Our target was a Coenzyme Q-binding protein COQ10 START domain-containing protein, or possibly one domain of it: MAGHTDNSIVIDAPLDLVWDMTNDLAGWPGLFSEYAAVEILEDTTGEQGREITFRLTMHPDEDGNVWSWVSKRVPDPRRRQVRAHRVETGPFEYMNIYWEYKPEGDGVRMRWVQDFHMKDTAPVSDDGMTEHLNRNTAVQMQLIKRKVEEAAARAKTAAGR

We began with this 86-residue minibinder: SFDDFSPEDKELADELKDEFLSLVEKEAPGFDKNDERQMLIVESIAENILIEGIERGLSADEIRVLGERLAKSVGIPSSLLFNTGQ

The two are predicted to dock like this:
Amino acid sequence: MAGHTDNSIVIDAPLDLVWDMTNDLAGWPGLFSEYAAVEILEDTTGEQGREITFRLTMHPDEDGNVWSWVSKRVPDPRRRQVRAHRVETGPFEYMNIYWEYKPEGDGVRMRWVQDFHMKDTAPVSDDGMTEHLNRNTAVQMQLIKRKVEEAAARAKTAAGR
Amino acid sequence: SFDDFSPEDKELADELKDEFLSLVEKEAPGFDKNDERQMLIVESIAENILIEGIERGLSADEIRVLGERLAKSVGIPSSLLFNTGQ
Repeated sequence: MAGHTDNSIVIDAPLDLVWDMTNDLAGWPGLFSEYAAVEILEDTTGEQGREITFRLTMHPDEDGNVWSWVSKRVPDPRRRQVRAHRVETGPFEYMNIYWEYKPEGDGVRMRWVQDFHMKDTAPVSDDGMTEHLNRNTAVQMQLIKRKVEEAAARAKTAAGR
Repeated sequence: SFDDFSPEDKELADELKDEFLSLVEKEAPGFDKNDERQMLIVESIAENILIEGIERGLSADEIRVLGERLAKSVGIPSSLLFNTGQ
């Protein structure tokens, strides 16, 4: 029994802008409502390309608990794909993440695929987590779409004077 | 915090919270957070309300605060409304 999500949204903006804004980890607190901070722990480039290890920190929950974990990201700008996974897995046995960006109409389809399994000790099942991820991803993708499209509009206005 | 919202954003957030509570009363009357079906309904309503807030110009911080206010208004943890698993 494993969890799987596959969510996407069309963003009406140039591909380079969508890629650059959504892969700028330092900007994630402004793109996602859930992250309070991002800390780059390691950022190296080798034969496989760039690998970034980073810490994500959420805003405190209603009890004052602050959740934080380490993830690793491997962006492939030539293919416009990202592979990532949680290094500190928390309640997951594993969480594997794949992002892709494809032209669609005059915009870009940004797609996030997640493959995961919850630990036996986790308070939420694979099906329960699938439901949470799908709902929350819809909200965050809509926020990202608005932010990128606003940036695209500003860039267009500046260029077209 | 909610106190940091502009007057226009406070009015919008209050409108959206009122709409949320109205839909919860209509779709899950007598909301029982231990009823799985009713919980799914309320979470779906919250998702739609938050998306409307985004479309009407609320920032990432304002959406987080609105989500916290929606969750509090029906007695559920706000963590149920956020987490993309990155």

Every structure and binding effect you will meet here was computed, and none was tested in the laboratory.

Let's get our bearings. The binder's second helix lay along a target helix, running past the charged Glu131 and Arg135, over the hydrophobic Val139 and Leu143, and on to Arg146. Its third helix met target Ser33 and His59. Its tail reached a largely aromatic pocket lined by target Trp28, Tyr35, Leu56 and Trp69. Each step was made on the best design so far and compared with it.

## Step 1: Glu43Asp

Binder Glu43, in the second helix, formed a salt bridge with target Arg135. Shortening it to aspartate left predicted binding essentially unchanged, and the mutation was not kept.

Asp43 still touched Arg135, but it lost the salt bridge and sat near the like charge of target Glu131. That particular bridge seemed dispensable, at least with an acid still in place.

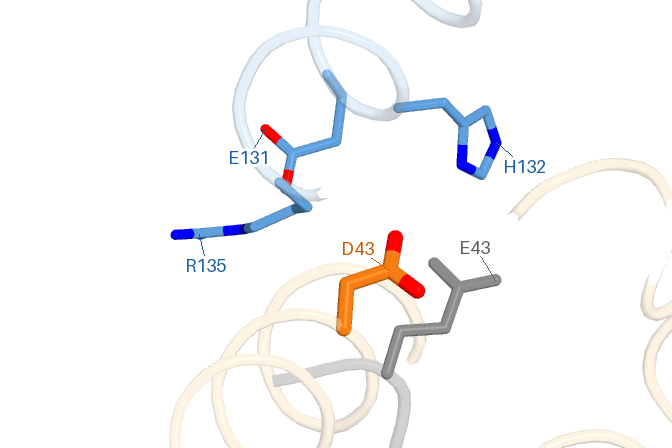
Glu43Asp beside target Glu131, His132 and Arg135, with the old side chain gray, the new one orange and target residues blue. Here and below, any dashes link polar atoms that lie close in one sampled model; the discussion ignores those that don't recur across predictions.

## Step 2: Ser78Arg

In the binder's fourth helix, Ser78 hydrogen-bonded to target Glu62 through side chain and backbone. With arginine there, predicted binding was about the same, so serine stayed.

Arg78 kept the backbone bond and traded the side-chain bond for a salt bridge to target Glu34. Perhaps one polar interaction simply paid for the other.

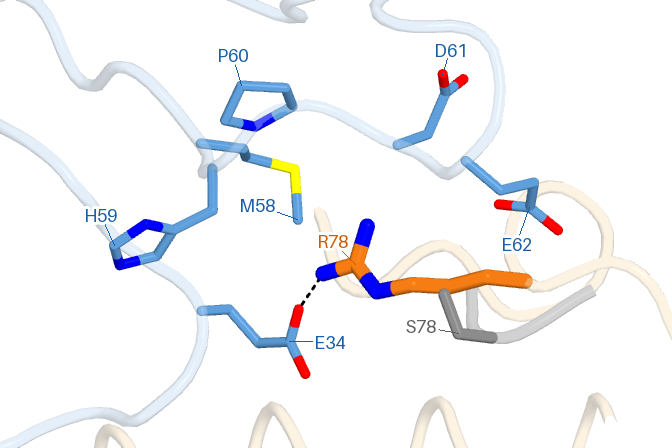
Ser78Arg with target Glu34 and the stretch from Met58 to Glu62.

## Step 3: Glu55His

Binder Glu55, late in the second helix, only grazed target Gln142. Histidine was predicted to weaken binding greatly and was discarded.

The variant could not be placed reliably on the target. Losing a negative charge may have mattered, but such a faint contact did not explain so large an effect.

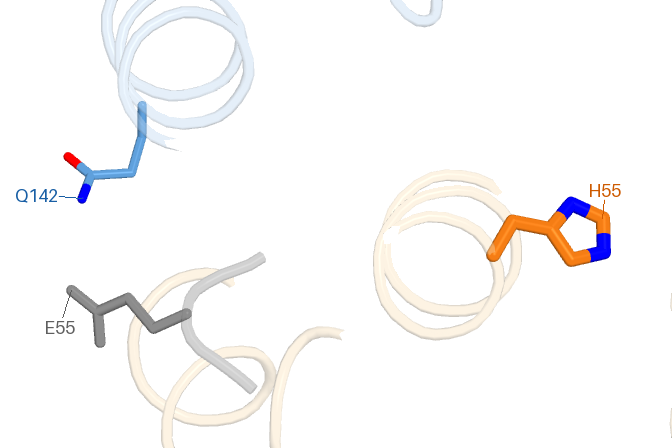
Glu55His near target Gln142, with the variant laid onto the earlier design's pose.

## Step 4: Ser59Tyr

Binder Ser59, in the loop after the second helix, sat at the fringe of target Leu143 and Arg146. When it became tyrosine, predicted binding was sharply reduced, and the starting design stood.

No dependable bound arrangement emerged. One possibility is that this loop had no room for a bulky ring.

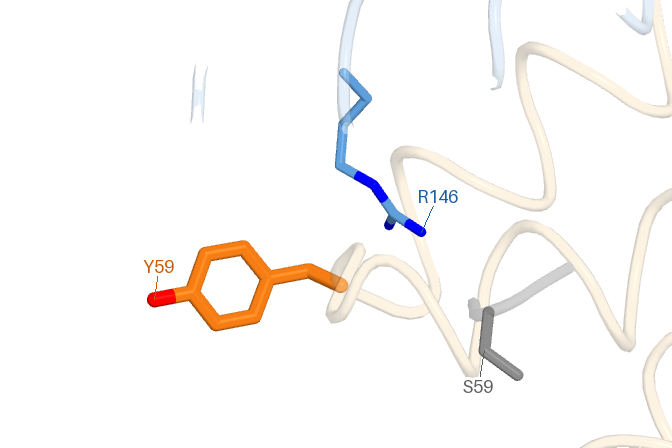
Ser59Tyr near target Arg146, with the variant superimposed on the earlier design's pose.

## Step 5: Glu47Trp and Thr84Met

Binder Glu47, in the second helix, rested against target Arg135 and Val139, while Thr84, in the tail, brushed target Glu34 and Leu133. Together, tryptophan and methionine were predicted to weaken binding, and neither was kept.

Trp47 added target Asn136 to the old contacts, Met84 made a backbone hydrogen bond to target Arg86, and binder Glu43 lost its packing against Arg135. The large ring may have disturbed its neighbor, but we cannot separate the two mutations.

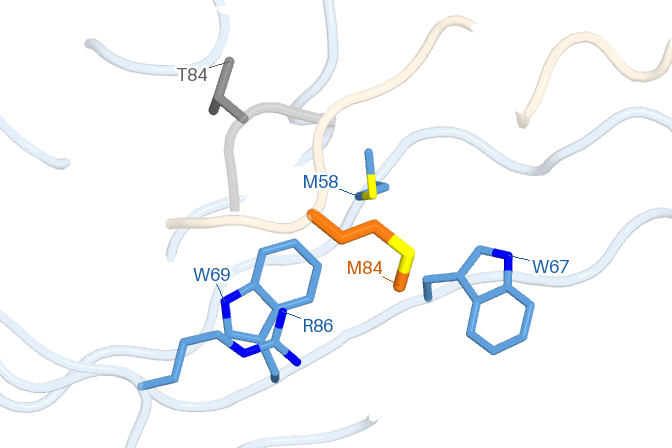
Thr84Met among target Met58, Trp67, Trp69 and Arg86, with the old binder laid onto the new pose.

## Step 6: Glu47Ser and Ser59Asp

Here binder Glu47, against target Arg135 and Val139, became serine, and Ser59, at the edge of target Leu143 and Arg146, became aspartate. Predicted binding was greatly improved, and this became the best design so far.

Ser47 touched only Arg135, and Asp59 remained peripheral. In the tail, Thr84 gained contact with target Asn136, while Asn83 lost a backbone bond to target Glu34. A small residue may have let the helices settle together, and an acid may have complemented Arg146 from a distance. Neither mutation was tried alone, so the credit belonged to the pair.

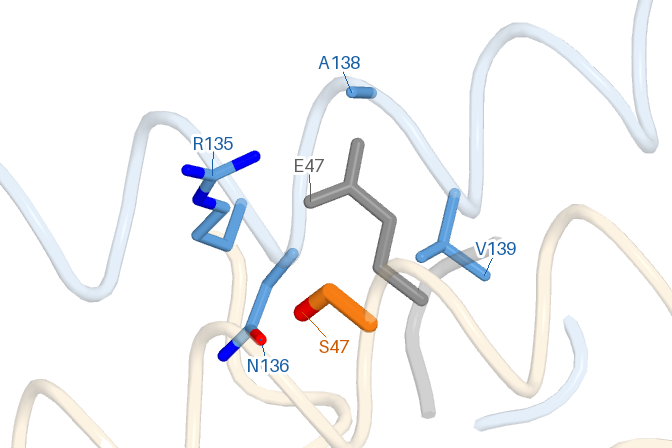
Glu47Ser facing target Arg135, Asn136, Ala138 and Val139.

## Step 7: Phe82Leu and Asn83Val

Where the binder's fourth helix met its tail, Phe82 leaned on target Ser33 and Glu34, and Asn83 made a backbone hydrogen bond to target Asn136. Leucine and valine left predicted binding roughly unchanged and were not carried forward.

Both new residues merely skimmed Glu34 and Asn136, suggesting that the old contacts contributed little, unless the two effects canceled.

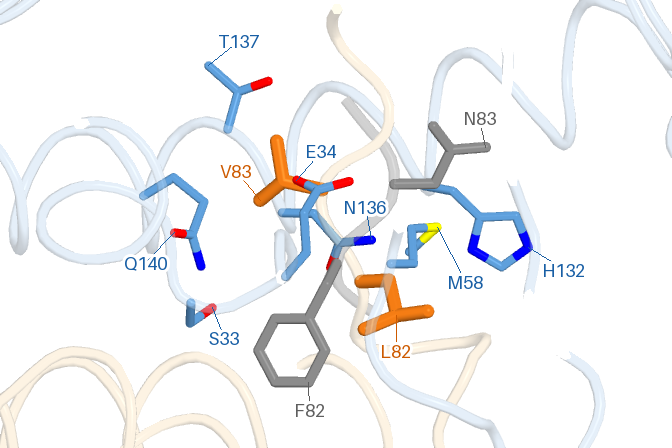
Phe82Leu and Asn83Val amid target residues including Ser33, Glu34 and Asn136.

## Step 8: Glu36Gln and Arg64Lys

Binder Glu36, in the second helix, had no lasting target contact. Arg64, in the third, lay against target Ser33 and His59 and hydrogen-bonded to the histidine. Changing them to glutamine and lysine reduced predicted binding, so both mutations were dropped.

Gln36 stayed out of contact. Lys64 touched His59 but lost the hydrogen bond and Ser33. Positive charge alone may not have replaced arginine's broad guanidinium group, though Gln36 could have shared the blame.

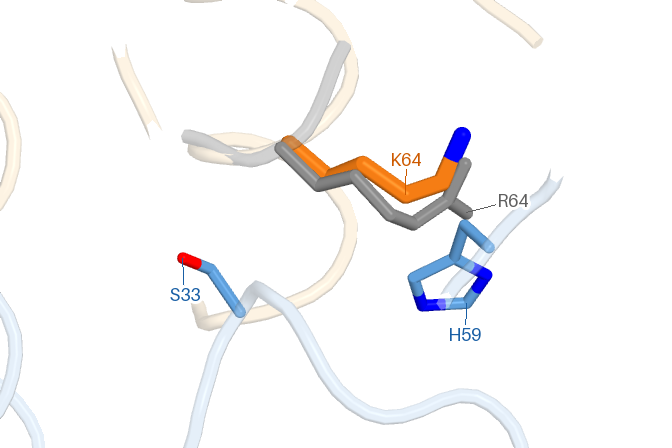
Arg64Lys beside target Ser33 and His59.

## Step 9: Leu50Val and Thr84Tyr

Binder Leu50, in the second helix, covered target Val139. Thr84 by now hydrogen-bonded to target Glu34, Tyr35 and Gln114 and nestled against Trp112, Asn136 and Gln140. The two mutations were predicted to weaken binding and were set aside.

Val50 hardly reached Val139, and Tyr84 shifted to target Met58 and Phe92, with a backbone bond to Arg86. Lost hydrophobic contact at position 50 was a plausible cause, but so was the rearranged tail.

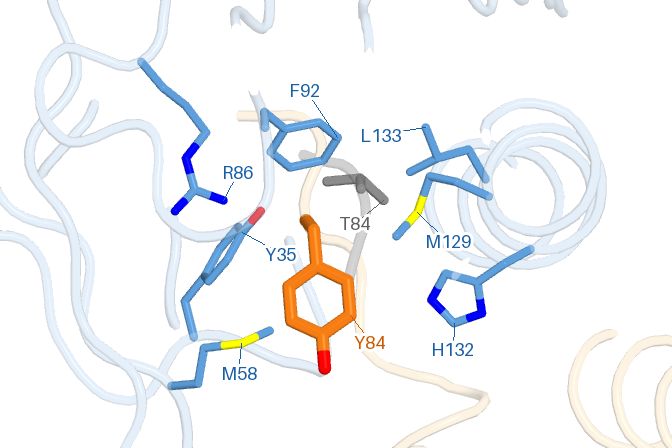
Thr84Tyr among target residues including Tyr35, Met58, Arg86 and Phe92.

## Step 10: Glu43Tyr and Ile54Tyr

At this point binder Glu43 hydrogen-bonded to target His132. Farther along the helix, Ile54 sat among target Val139, Gln142, Leu143 and Arg146, with a backbone bond to that arginine. With tyrosine at both positions, predicted binding was severely reduced, and the pair was rejected.

The model offered no trustworthy complex. Crowding at position 54, loss of the acid at 43, or both could have been responsible.

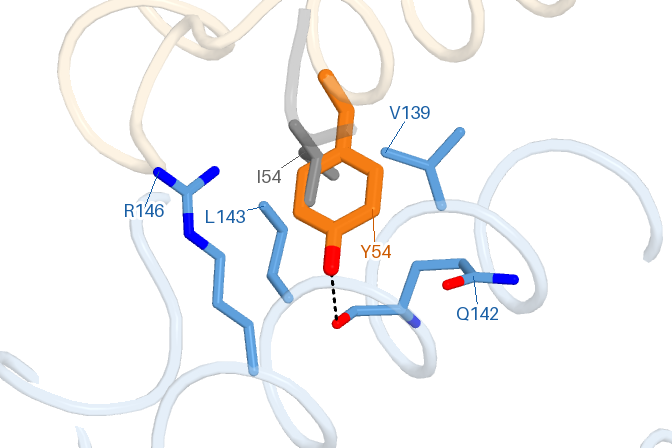
Ile54Tyr with target Val139, Gln142, Leu143 and Arg146.

## Step 11: Glu43Leu

Now consider binder Glu43 alone, with its hydrogen bond to target His132. Leucine, similar in size but nonpolar, was predicted to weaken binding drastically, so glutamate stayed.

The variant's placement was too uncertain for us to read contacts. My inference is that a hydrocarbon side chain was a poor match for the polar surface around target His132 and Arg135.

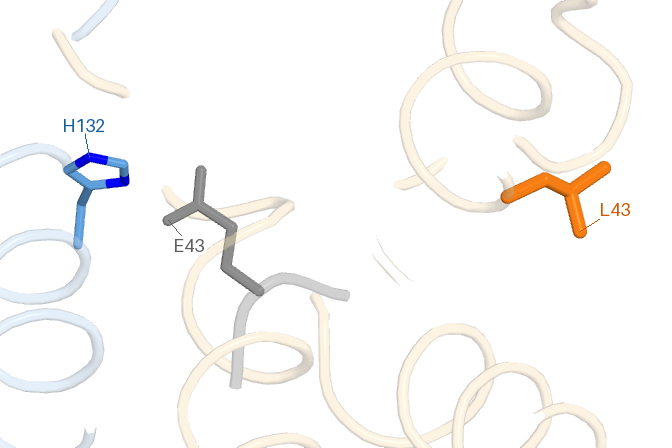
Glu43Leu near target His132, with the variant laid onto the earlier design's pose.

## Step 12: Arg64Val

Binder Arg64, the partner of target Ser33 and His59, was exchanged for valine. Predicted binding was reduced, and arginine was retained.

Val64 lost His59 and scarcely reached Ser33. Distant contacts shifted too: binder Ile54 lost target Val139, while binder Phe82 gained it. Taken with the lysine variant, this suggested that arginine's reach and hydrogen bonding mattered here.

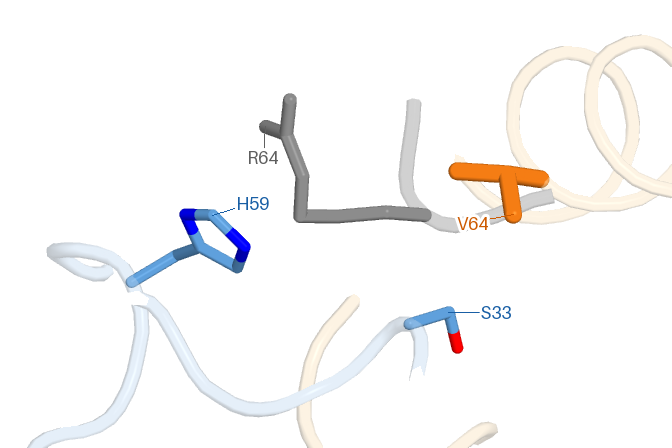
Arg64Val beside target Ser33 and His59.

## Step 13: Thr84Phe

Back in the tail, binder Thr84 had its hydrogen bonds to target Glu34, Tyr35 and Gln114. Phenylalanine produced no appreciable change in predicted binding and was not adopted.

Phe84 lay against target Met58, Trp67, Trp69 and Phe92, with a backbone bond to Arg86. Aromatic packing apparently compensated for the lost polar contacts. That cast some suspicion on Leu50Val in step 9, although tyrosine's hydroxyl could have carried its own cost.

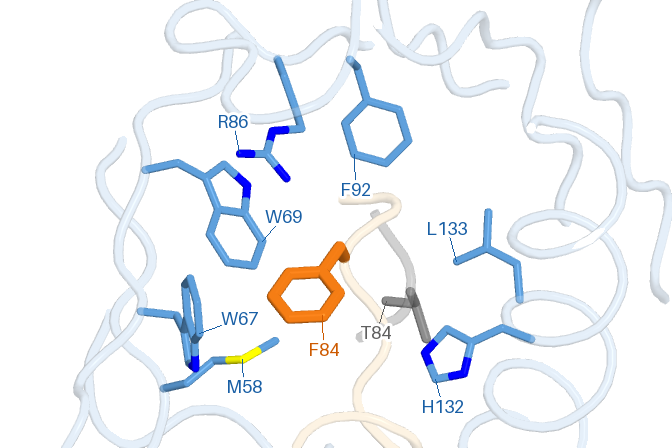
Thr84Phe among target residues including Met58, Trp67, Trp69, Arg86 and Phe92.

## Step 14: Glu43Val

This step put valine in place of binder Glu43, the hydrogen-bond partner of target His132. Predicted binding was greatly reduced, and the mutation was discarded.

Again, no reliable complex emerged. Valine is a poor helix former, but leucine is a good one and also fared badly. Since aspartate was tolerated in the starting design, the missing acid seemed the likelier common cause.

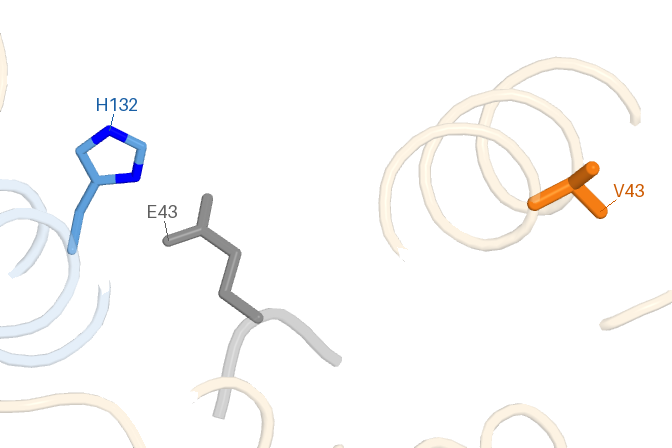
Glu43Val near target His132, with the variant superimposed on the earlier design's pose.

## Step 15: Leu40Arg

Binder Leu40, early in the second helix, rested on target Glu131. Arginine was predicted to strengthen binding, and it joined Ser47 and Asp59 in the best design so far.

Arg40 made only glancing contact with target Glu131 and Arg135, without a salt bridge. A charged side chain may have suited this polar edge better than leucine, but the contacts alone did not account for the gain.

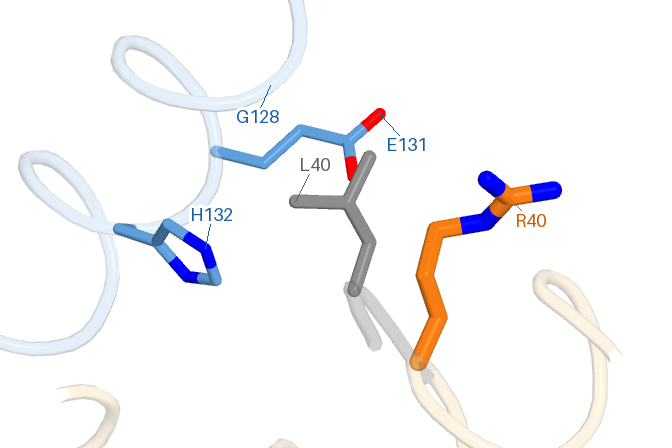
Leu40Arg near target Gly128, Glu131 and His132.

## Step 16: Gly57Trp and Gln86Leu

Binder Gly57, in the loop after the second helix, made a backbone hydrogen bond to target Arg146. The terminal Gln86 sat among target Trp28, Phe32, Ile97 and Trp112, hydrogen-bonding to Tyr35, with backbone bonds to Trp69 and Ser71. Tryptophan and leucine together were predicted to weaken binding severely and were not kept.

The binder could no longer be positioned with any certainty. Replacing glycine may have strained the loop, and leucine lacked glutamine's polar tip; either could have contributed.

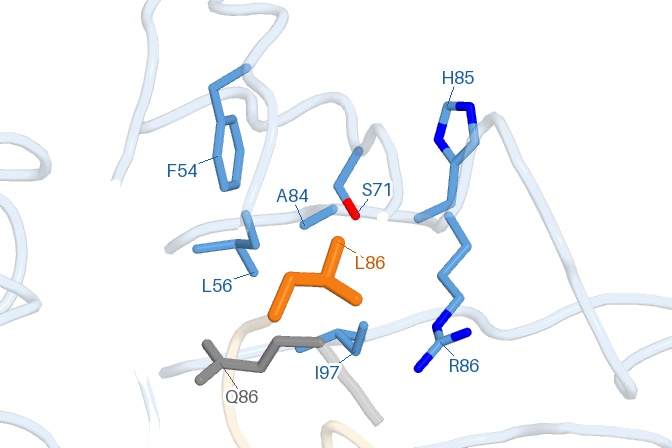
Gln86Leu among target residues including Leu56, Ser71 and Ile97.

## Step 17: Leu81Arg and Phe82Trp

In the binder's fourth helix, Leu81 lightly touched target Asn136, and Phe82 lay against target Ser33. With arginine and tryptophan, predicted binding was about unchanged, so the best design so far stood.

Arg81 formed salt bridges to target Glu62 and Asp63, and Trp82 met target Pro123 and Val124. Meanwhile, binder Glu43 and Leu80 lost their hydrogen bonds to target His132 and Asn136, respectively. Gains and losses may have balanced. Notice that Glu43's value apparently went beyond its bond to His132.

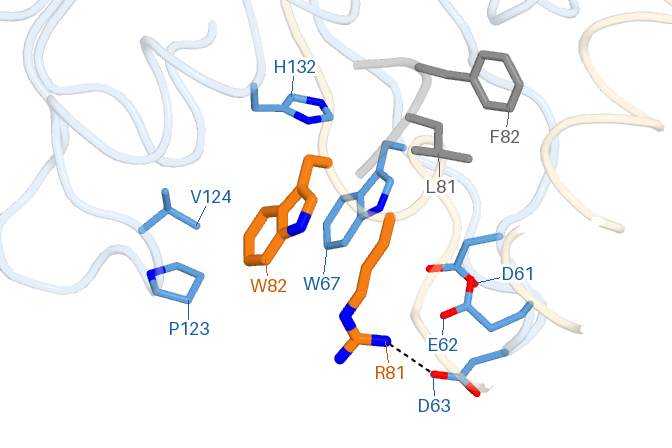
Leu81Arg and Phe82Trp with target residues including Glu62, Asp63, Pro123 and Val124, with the old binder laid onto the new pose.

## Step 18: Gln86Phe

Binder Gln86, hydrogen-bonded to target Tyr35, Trp69 and Ser71 in the aromatic pocket, became phenylalanine. This was predicted to weaken binding, and glutamine stayed.

The ring made broad hydrophobic contact, adding target Leu56 and Trp99, but the bonds to Tyr35 and Ser71 disappeared. Binder Glu43 and Leu80 also lost contacts with target His132. The extra packing seemingly could not repay those losses.

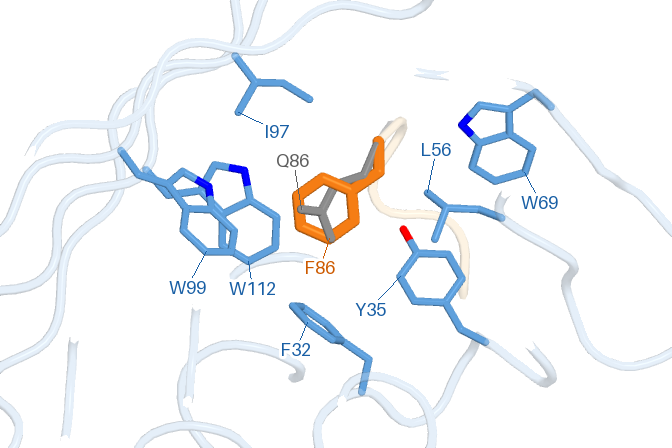
Gln86Phe among target residues including Phe32, Tyr35, Leu56, Trp99 and Trp112.

## The design and its target

The best design overall carried Leu40Arg, Glu47Ser and Ser59Asp: SFDDFSPEDKELADELKDEFLSLVEKEAPGFDKNDERQMRIVESIASNILIEGIERGLDADEIRVLGERLAKSVGIPSSLLFNTGQ

Its predicted binding was greatly improved over the start, and its interface was modeled with confidence.

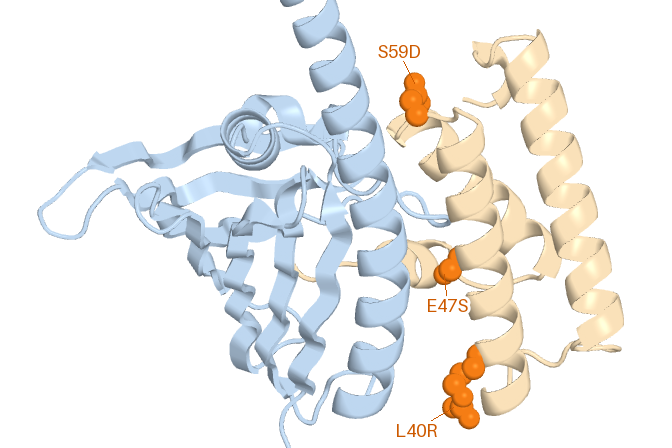
The whole final complex, with the target pale blue, the binder pale orange and the side chains that differ from the start as orange spheres.

So what did the predictions favor? At the center, binder Leu50, Ile51 and Ile54 formed an aliphatic face over the target patch around Val139 and Leu143, while the backbones of Ile54, Gly57 and Leu58 held target Arg146. Shrinking position 50 or enlarging 54 or 57 went with weaker predicted binding, though always alongside another mutation.

Around that face, the predictions favored polar binder residues: arginine at 40, an acid at 43 near target His132 and Arg135, serine at 47 paired with aspartate at 59, and arginine at 64 reaching target Ser33 and His59. They argued against nonpolar residues at 43, shorter ones at 64, histidine in place of Glu55 and tyrosine at 59.

Binder positions 78 and 81 to 84 tolerated several mutations without gaining from them. At position 86, the predictions favored glutamine over a purely hydrophobic side chain: even in an aromatic pocket, the preferred residue could both pack and hydrogen-bond.